Phenylalanine 63 gives this site its character: a large aromatic side chain on a helix, set among charged neighbours that include Asp60, Arg61 and Arg67. It belongs to ClpS, the adapter protein that delivers substrates to the ATP-dependent Clp protease. The rest of the site is just as mixed. Tyr44, Ile48 and Ile59 offer hydrophobic surface, Asp45 carries negative charge, and Arg52, Arg99 and Arg103 carry positive charge. A binder here must satisfy greasy and charged groups lying side by side.

Target, ClpS: MTEHGFADVADPVVAPAKEKQKKRENKKQPRYNVILWDDDDHSYDYVIGMMRKLFGHTIDRGFVIARQVDSQGKAICLTTTMEHAELKRDQIHAFGKDRHIDRCKGSMKATIEPAPGE

The binder was a 70-residue miniprotein. Its first helix and its third supplied most of the positions examined below.

Starting binder: SVEELREILEALKEQAEKEPEFQEEFEKLIKEIEDVLENVDDEDEARKRFNKKLKEHFNLLEEVEKAAAQ

A model of the two together, with the target as the first chain:
Amino acid sequence: MTEHGFADVADPVVAPAKEKQKKRENKKQPRYNVILWDDDDHSYDYVIGMMRKLFGHTIDRGFVIARQVDSQGKAICLTTTMEHAELKRDQIHAFGKDRHIDRCKGSMKATIEPAPGE
Amino acid sequence: SVEELREILEALKEQAEKEPEFQEEFEKLIKEIEDVLENVDDEDEARKRFNKKLKEHFNLLEEVEKAAAQ
């Protein structure tokens, strides 16, 4: 009856980027993902820079996010409380055009969604 | 612009110091990006080549990390 049928090909347990989550918030709130959506007018360096400036992500973390946006159409930037996620979504929308690429016309799009229960 | 790309380059240098296991790969990337920024005058082409080098580098690191995790 006991099944140890896990393939040792690990389903990647998402490394907890949440280690940077504020400790002062001990509430059992629903968590929200900040979703960044693909856009033809923004390049990897734009996304990497935005992730650094708005979320404090490292360059490699920003690249992973940019690659997911490019390959999957969207990526999660942060998992946090609803109000914090709304702030970050709004910050992405206000970030502005890629000020170093003239063909870029505006900010990328972001949404929030409930995260799977943790 | 080239200045924003240089900001990312400087952050790559800082990250390379934090991850000595991959420092040789980061230094190679850094040198390749410096070559792009010094030799490519067209900003759009420089950004295109910059982003290509980033993709190649981080794809390589991902494969190394997967091998190390196995």

Structures and binding changes alike were predicted by computation, and no measurement has confirmed them. The starting binder could not be placed on ClpS with confidence, so its own contacts are unknown. It served as the first working design.

### Mutant 1: p.Ser1Asn and p.Lys55Trp

This mutant combined p.Ser1Asn, in the loop at the start of the chain, with p.Lys55Trp on helix 3. The pair was predicted to be tolerated, with no clear change in binding, and the working design stayed as it was. In the model, binder Trp55 lay against target Tyr44 and Phe63, a natural setting for a large aromatic side chain. The backbone of binder Asn1 hydrogen-bonded to target His100. With no reliable view of the earlier contacts, what was gained or lost cannot be said.

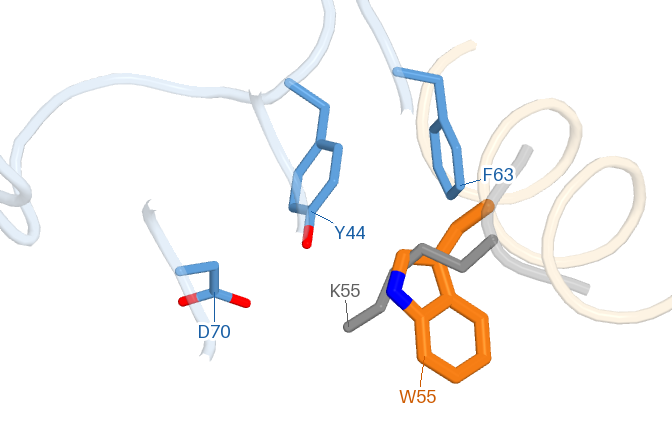
Binder p.Lys55Trp, with the old side chain in gray, the new one in orange and target residues Tyr44, Phe63 and Asp70 in blue. Throughout, dashed lines are the polar contacts of just the one model drawn; some don't hold up in repeat predictions, and the text doesn't count them.

### Mutant 2: p.Ile8Trp and p.Glu43Thr

Here p.Ile8Trp, on helix 1, was joined by p.Glu43Thr, on helix 3. Together they were predicted to be tolerated, and neither was carried forward. The first substitution exchanged a branched aliphatic side chain for a much bulkier aromatic one; the second removed a negative charge. Neither residue could be placed reliably before or after the change, so the contacts offer no explanation.

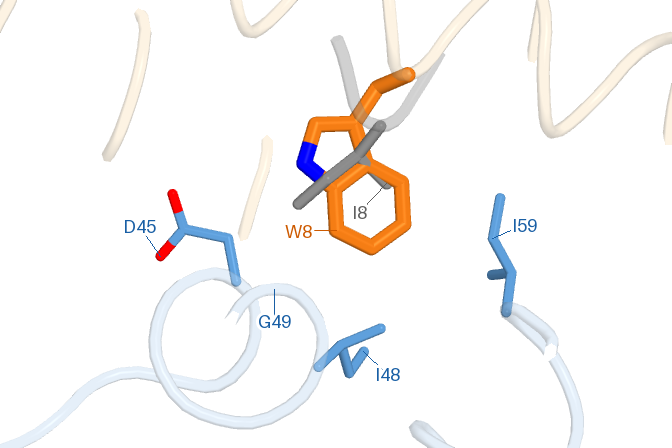
Binder p.Ile8Trp near target residues Asp45, Ile48, Gly49 and Ile59.

### Mutant 3: p.Glu62Ser

The single substitution p.Glu62Ser, on helix 3, was predicted to be tolerated; the working design did not change. Serine is shorter than glutamate and uncharged, so any attraction between binder Glu62 and a basic target residue would have been lost. Whether such an attraction existed in this design could not be judged, because position 62 had no dependable placement in either model.

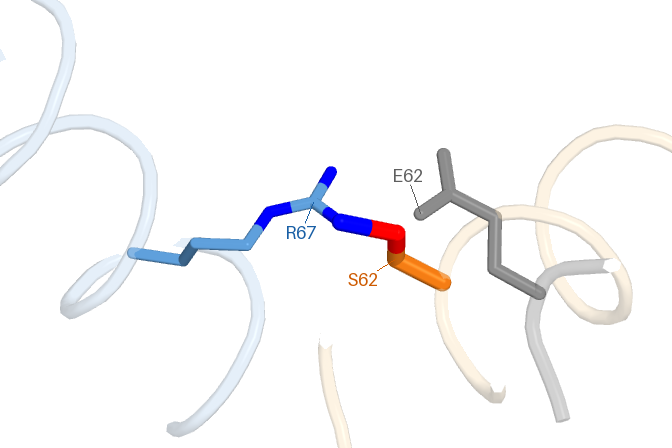
Binder p.Glu62Ser near target Arg67.

### Mutant 4: p.Ile8Leu and p.Phe58Ala

Two substitutions were made together, p.Ile8Leu on helix 1 and p.Phe58Ala on helix 3. The combination was predicted to be strongly advantageous, and both were carried into the working design. The interface could now be read: binder Leu8 packed against target Asp45 and Ile59, while binder Ala58 rested on target Phe63. One possible reason is that the small alanine relieved crowding near Phe63. The two effects were never separated, however, so neither substitution can claim the gain.

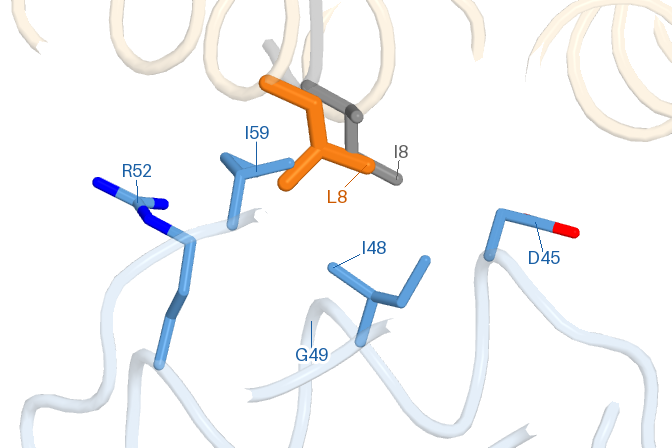
Binder p.Ile8Leu near target residues Asp45, Ile48, Gly49, Arg52 and Ile59.

### Mutant 5: p.Leu8Val

At the same helix 1 position, p.Leu8Val was predicted to be damaging, and leucine was kept. Binder Leu8 had touched both target Asp45 and Ile59; Val8 kept only Ile59. Valine's shorter side chain probably reached less of the surface. New hydrogen bonds to target His100, from the backbone of binder Ser1 and from binder Glu43, evidently did not make up the difference.

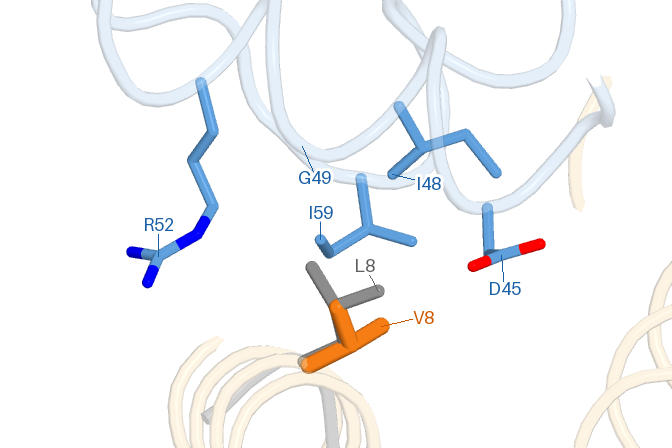
Binder p.Leu8Val near target residues Asp45, Ile48, Gly49, Arg52 and Ile59.

### Mutant 6: p.Leu12Ala and p.Glu43Trp

This mutant paired p.Leu12Ala, on helix 1, with p.Glu43Trp, on helix 3. The double change was predicted to be damaging and was set aside. Binder Leu12 had packed on target Ile59, whereas Ala12 only grazed it, as expected of a much smaller side chain. Binder Trp43 gained packing on target His100, which Glu43 had scarcely met. Binder Phe22 also moved onto Ile59 and Asp60, but binder Leu8 lost Ile59, Asn51 lost its packing on Tyr44, and Leu61 left Asp60. The weaker hold on Ile59 may have mattered, though the two substitutions cannot be judged apart.

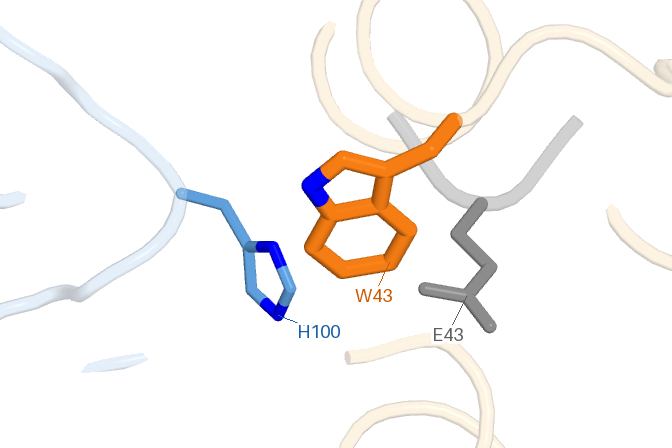
Binder p.Glu43Trp near target His100.

### Mutant 7: p.Ala11Met and p.Leu61Ile

The substitutions p.Ala11Met, on helix 1, and p.Leu61Ile, on helix 3, were predicted to be strongly damaging as a pair. The working design was retained. In it, binder Ala11 sat against target Arg52 and Ile59, and binder Leu61 against Asp60 and Phe63. Neither replacement could be placed with confidence. Methionine is much larger than alanine and may not have fitted, but p.Leu61Ile could equally have contributed.

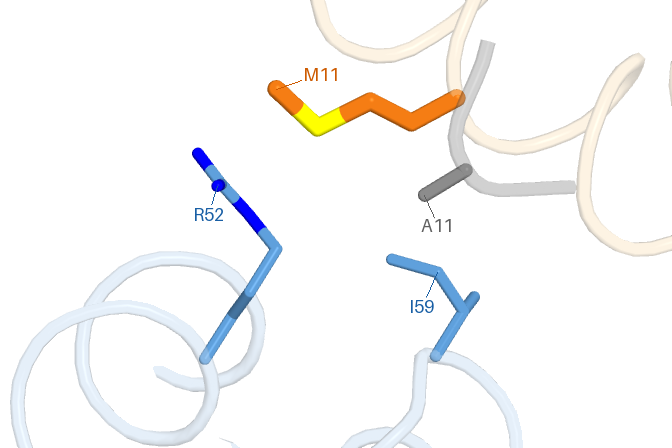
Binder p.Ala11Met near target residues Arg52 and Ile59.

### Mutant 8: p.Ala11Lys and p.Lys55Val

Next, p.Ala11Lys on helix 1 was combined with p.Lys55Val on helix 3. This too was predicted to be strongly damaging, and both original residues were kept. Lysine at position 11 would bring positive charge towards target Arg52, which is also positive, so repulsion is a plausible cause. At position 55, the packing of binder Lys55 on target Tyr44 could no longer be relied on. The new interface was too uncertain to divide the blame.

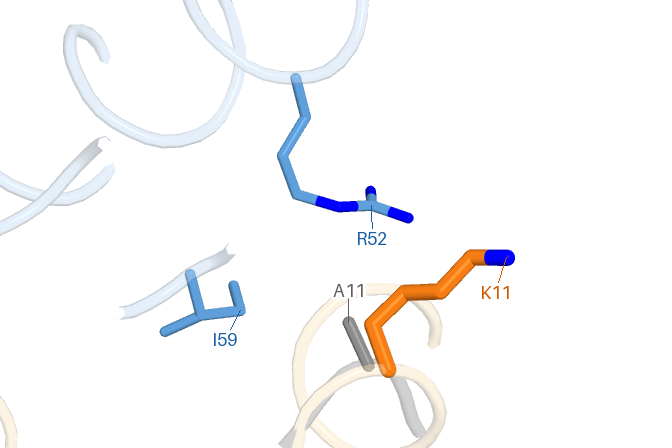
Binder p.Ala11Lys, laid onto the earlier design's pose, near target residues Arg52 and Ile59.

### Mutant 9: p.Lys66Arg

On helix 3, p.Lys66Arg was predicted to be tolerated, and lysine remained in the working design. Neither residue made a lasting contact with ClpS. The substitution also preserved the positive charge, so a neutral result is unsurprising.

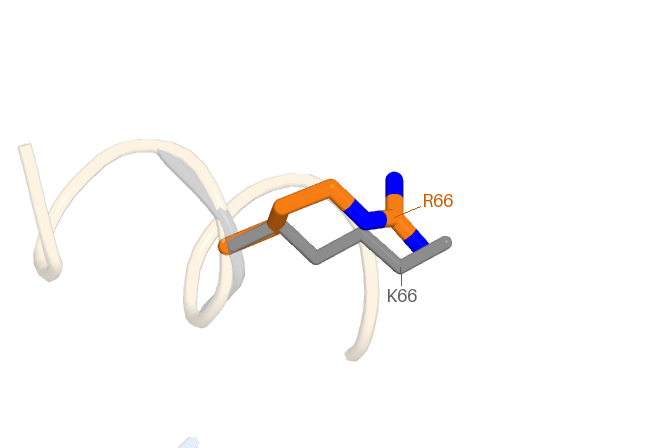
Binder p.Lys66Arg, with no target residue close enough to be drawn.

### Mutant 10: p.Ala11Asp

Position 11 was changed alone this time, by p.Ala11Asp, and the substitution was predicted to be tolerated. Alanine was nonetheless kept. Binder Asp11 formed a salt bridge with target Arg52, as opposite charges can, but lost Ala11's packing on Ile59. Elsewhere, binder Glu7 gained its own salt bridge with Arg52 and the backbone of Ser1 hydrogen-bonded to His100, while Leu8 lost Ile59. The new polar contacts may simply have balanced the lost hydrophobic ones.

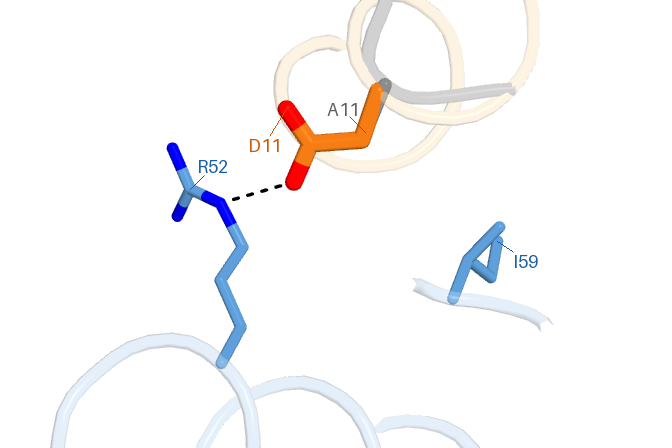
Binder p.Ala11Asp near target residues Arg52 and Ile59.

### Mutant 11: p.Glu43Leu and p.Val64Arg

Both substitutions in this mutant, p.Glu43Leu and p.Val64Arg, lay on helix 3. They were predicted to be strongly damaging together and were not adopted. Binder Leu43 packed on target His100, but Arg64 lost the packing that Val64 had made on Asp60. Binder Phe50 also left Asp45, Leu61 left Asp60, and Glu65 lost its backbone hydrogen bond to Asp60. New packing by binder Leu12 on Phe63, and by Gln15 on Ile59 and Asp60, did not compensate. The long, charged arginine may have upset a compact nonpolar spot, although p.Glu43Leu was present as well.

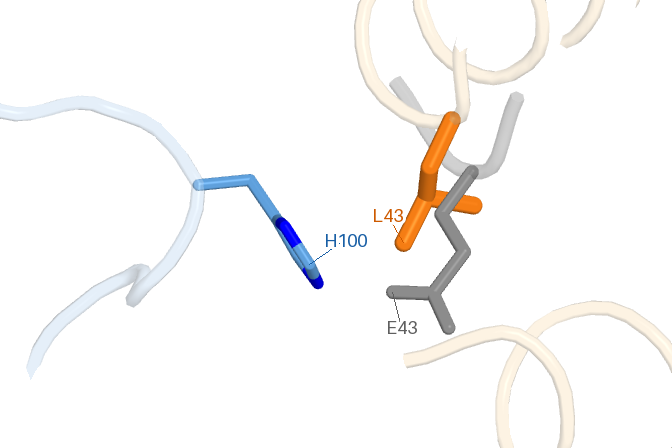
Binder p.Glu43Leu near target His100.

### Mutant 12: p.Leu8Lys

Returning to helix 1, p.Leu8Lys was predicted to be tolerated, and leucine stayed in place. Binder Lys8 packed on target Asp45, Ile48 and Ile59, covering both of leucine's partners and one more. Its long side chain probably retained the reach that valine had lacked. Against this, binder Leu5 lost Asp45 and Ala11 lost Arg52.

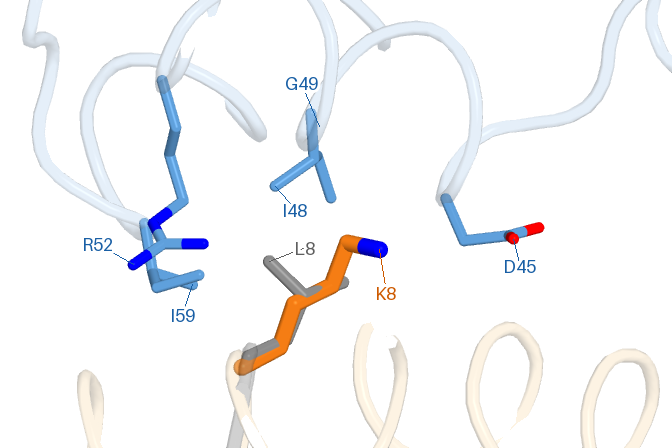
Binder p.Leu8Lys near target residues Asp45, Ile48, Gly49, Arg52 and Ile59.

### Mutant 13: p.Gln15Leu

The substitution p.Gln15Leu, on helix 1, was predicted to be advantageous by a plain margin, and Leu15 joined the working design. Binder Gln15 had packed on target Thr58 and hydrogen-bonded to Asp60. Leu15 gave up that hydrogen bond and packed on Ile59 and Asp60 instead. A nonpolar side chain suits Ile59, which probably outweighed the lost polar contact and the loss of Ala11's packing on the same isoleucine.

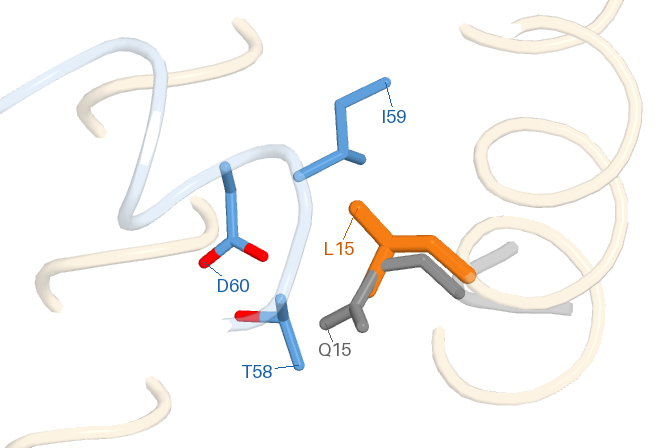
Binder p.Gln15Leu near target residues Thr58, Ile59 and Asp60.

### Mutant 14: p.Val64Glu

On its own, p.Val64Glu on helix 3 was predicted to be strongly damaging, so valine was kept. Binder Val64 had packed on target Asp60; Glu64 made no steady contact. Like the arginine tried earlier, glutamate put a longer, charged side chain where a compact nonpolar one had sat, and that may be the common fault. Binder Phe50 lost Asp45 and Leu61 lost Asp60. Binder Asn51 exchanged its packing on Tyr44 for packing on Ser43 and a hydrogen bond to the Tyr44 backbone, and binder Asp44 hydrogen-bonded to His100.

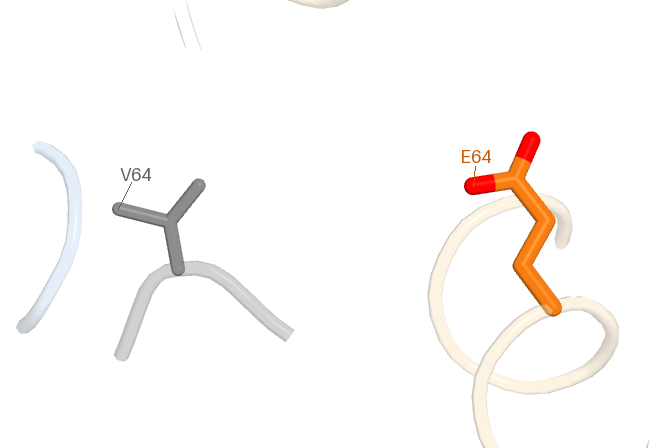
Binder p.Val64Glu, with the old binder laid onto the new pose and no target residue close enough to be drawn.

### Mutant 15: p.Ala69Ser

Near the end of helix 3, p.Ala69Ser was predicted to be tolerated, and the working design kept its alanine. Neither side chain made a steady contact with ClpS, and both are small. Binder Leu61 lost its packing on target Asp60, apparently at little cost.

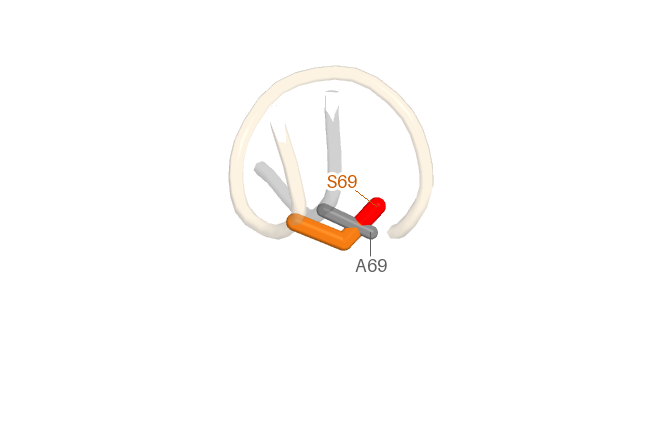
Binder p.Ala69Ser, with no target residue close enough to be drawn.

### Mutant 16: p.Ala11Trp and p.Glu62Tyr

This mutant joined p.Ala11Trp, on helix 1, to p.Glu62Tyr, on helix 3. The pair was predicted to be strongly damaging, and neither was adopted. Binder Trp11 packed on target Ile59, Asp60 and Phe63 and hydrogen-bonded to Asp60, far more than Ala11's light touch on Arg52 and Ile59. Yet the whole binder shifted: Leu8 moved from Asp45 to Ile48, and Leu12 and Leu15 both lost Ile59. Binder Tyr62 still packed on target Arg67 but, being uncharged, could not keep Glu62's salt bridge. New contacts from binder Glu7 to Arg52 and Asp44 to His100 did not offset the damage. Tryptophan's bulk may have forced the shift, but the pair was not separated.

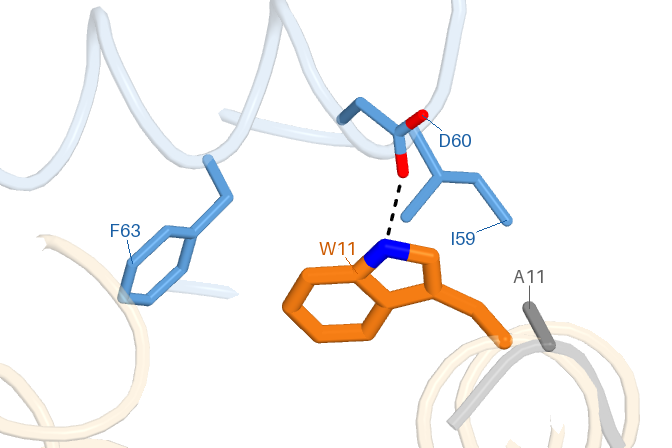
Binder p.Ala11Trp, with the old binder laid onto the new pose, near target residues Ile59, Asp60 and Phe63.

### Mutant 17: p.Ala46Ile

The helix 3 substitution p.Ala46Ile was predicted to be tolerated, and alanine was retained. Neither residue had a steady partner on ClpS, so the added bulk found nothing to grip. Binder Leu61 again lost its packing on target Asp60 without a clear penalty.

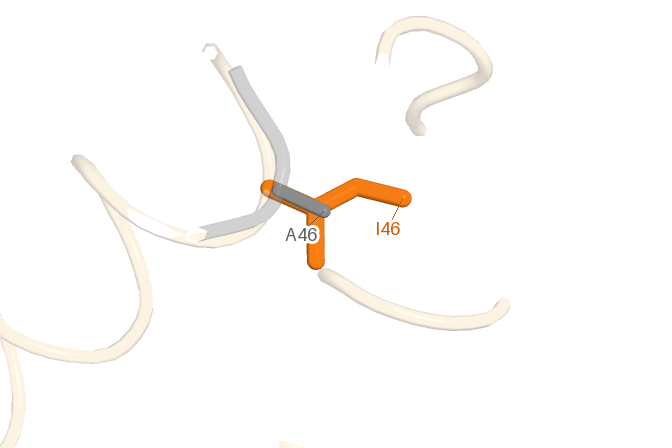
Binder p.Ala46Ile, with no target residue close enough to be drawn.

### The final design

The best design overall was the one established by p.Gln15Leu. It carried three substitutions, p.Ile8Leu, p.Gln15Leu and p.Phe58Ala, and was predicted to bind far better than the starting binder, through an interface modelled with confidence.

Final binder: SVEELRELLEALKELAEKEPEFQEEFEKLIKEIEDVLENVDDEDEARKRFNKKLKEHANLLEEVEKAAAQ

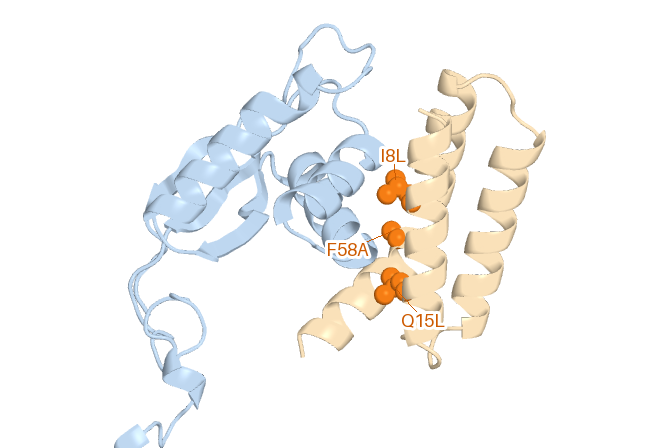
The whole final complex, with ClpS in pale blue, the binder in pale orange and the side chains that differ from the start as orange spheres.

### What this target asks of a binder

The predictions favored a nonpolar strip on helix 1 facing target Ile59. Binder Leu8, Leu12 and Leu15 supplied it, and leucine at 15 had the clearest support, having been tested alone. Position 8 seemed to need reach: lysine was tolerated there, but the shorter valine was damaging. Leucine at 12 looked useful, though its only replacement came with a second change.

Position 11 called for restraint. Alanine served well and aspartate was tolerated beside Arg52, while methionine, lysine and tryptophan each appeared in strongly damaged pairs. Large or positively charged side chains are therefore best avoided there, with some doubt.

On helix 3, position 64 favored compact, nonpolar valine beside Asp60; glutamate alone was strongly damaging, and arginine failed in a pair. Alanine at 58 lay against Phe63 and Arg67, but its benefit was never separated from that of Leu8. Binder Leu54 and Leu61 also met Phe63, and Lys55 packed on Tyr44.

Polar side chains belonged where ClpS offered a partner. In the final model, binder Glu4, Glu62 and Glu65 formed salt bridges with Arg99, Arg67 and Arg61, and Arg47 did so with Asp45, despite lying near the like-charged Arg103. Binder Asn51 hydrogen-bonded to Asp45. These pairings are worth keeping, although most were never tested by substitution.

Two cautions remain. New contacts with His100 did not rescue any damaged mutant, so they are a poor reason to sacrifice packing on Ile59 or Asp60. Positions 46, 66 and 69, which made no steady contact, tolerated the changes tried and offered little to gain.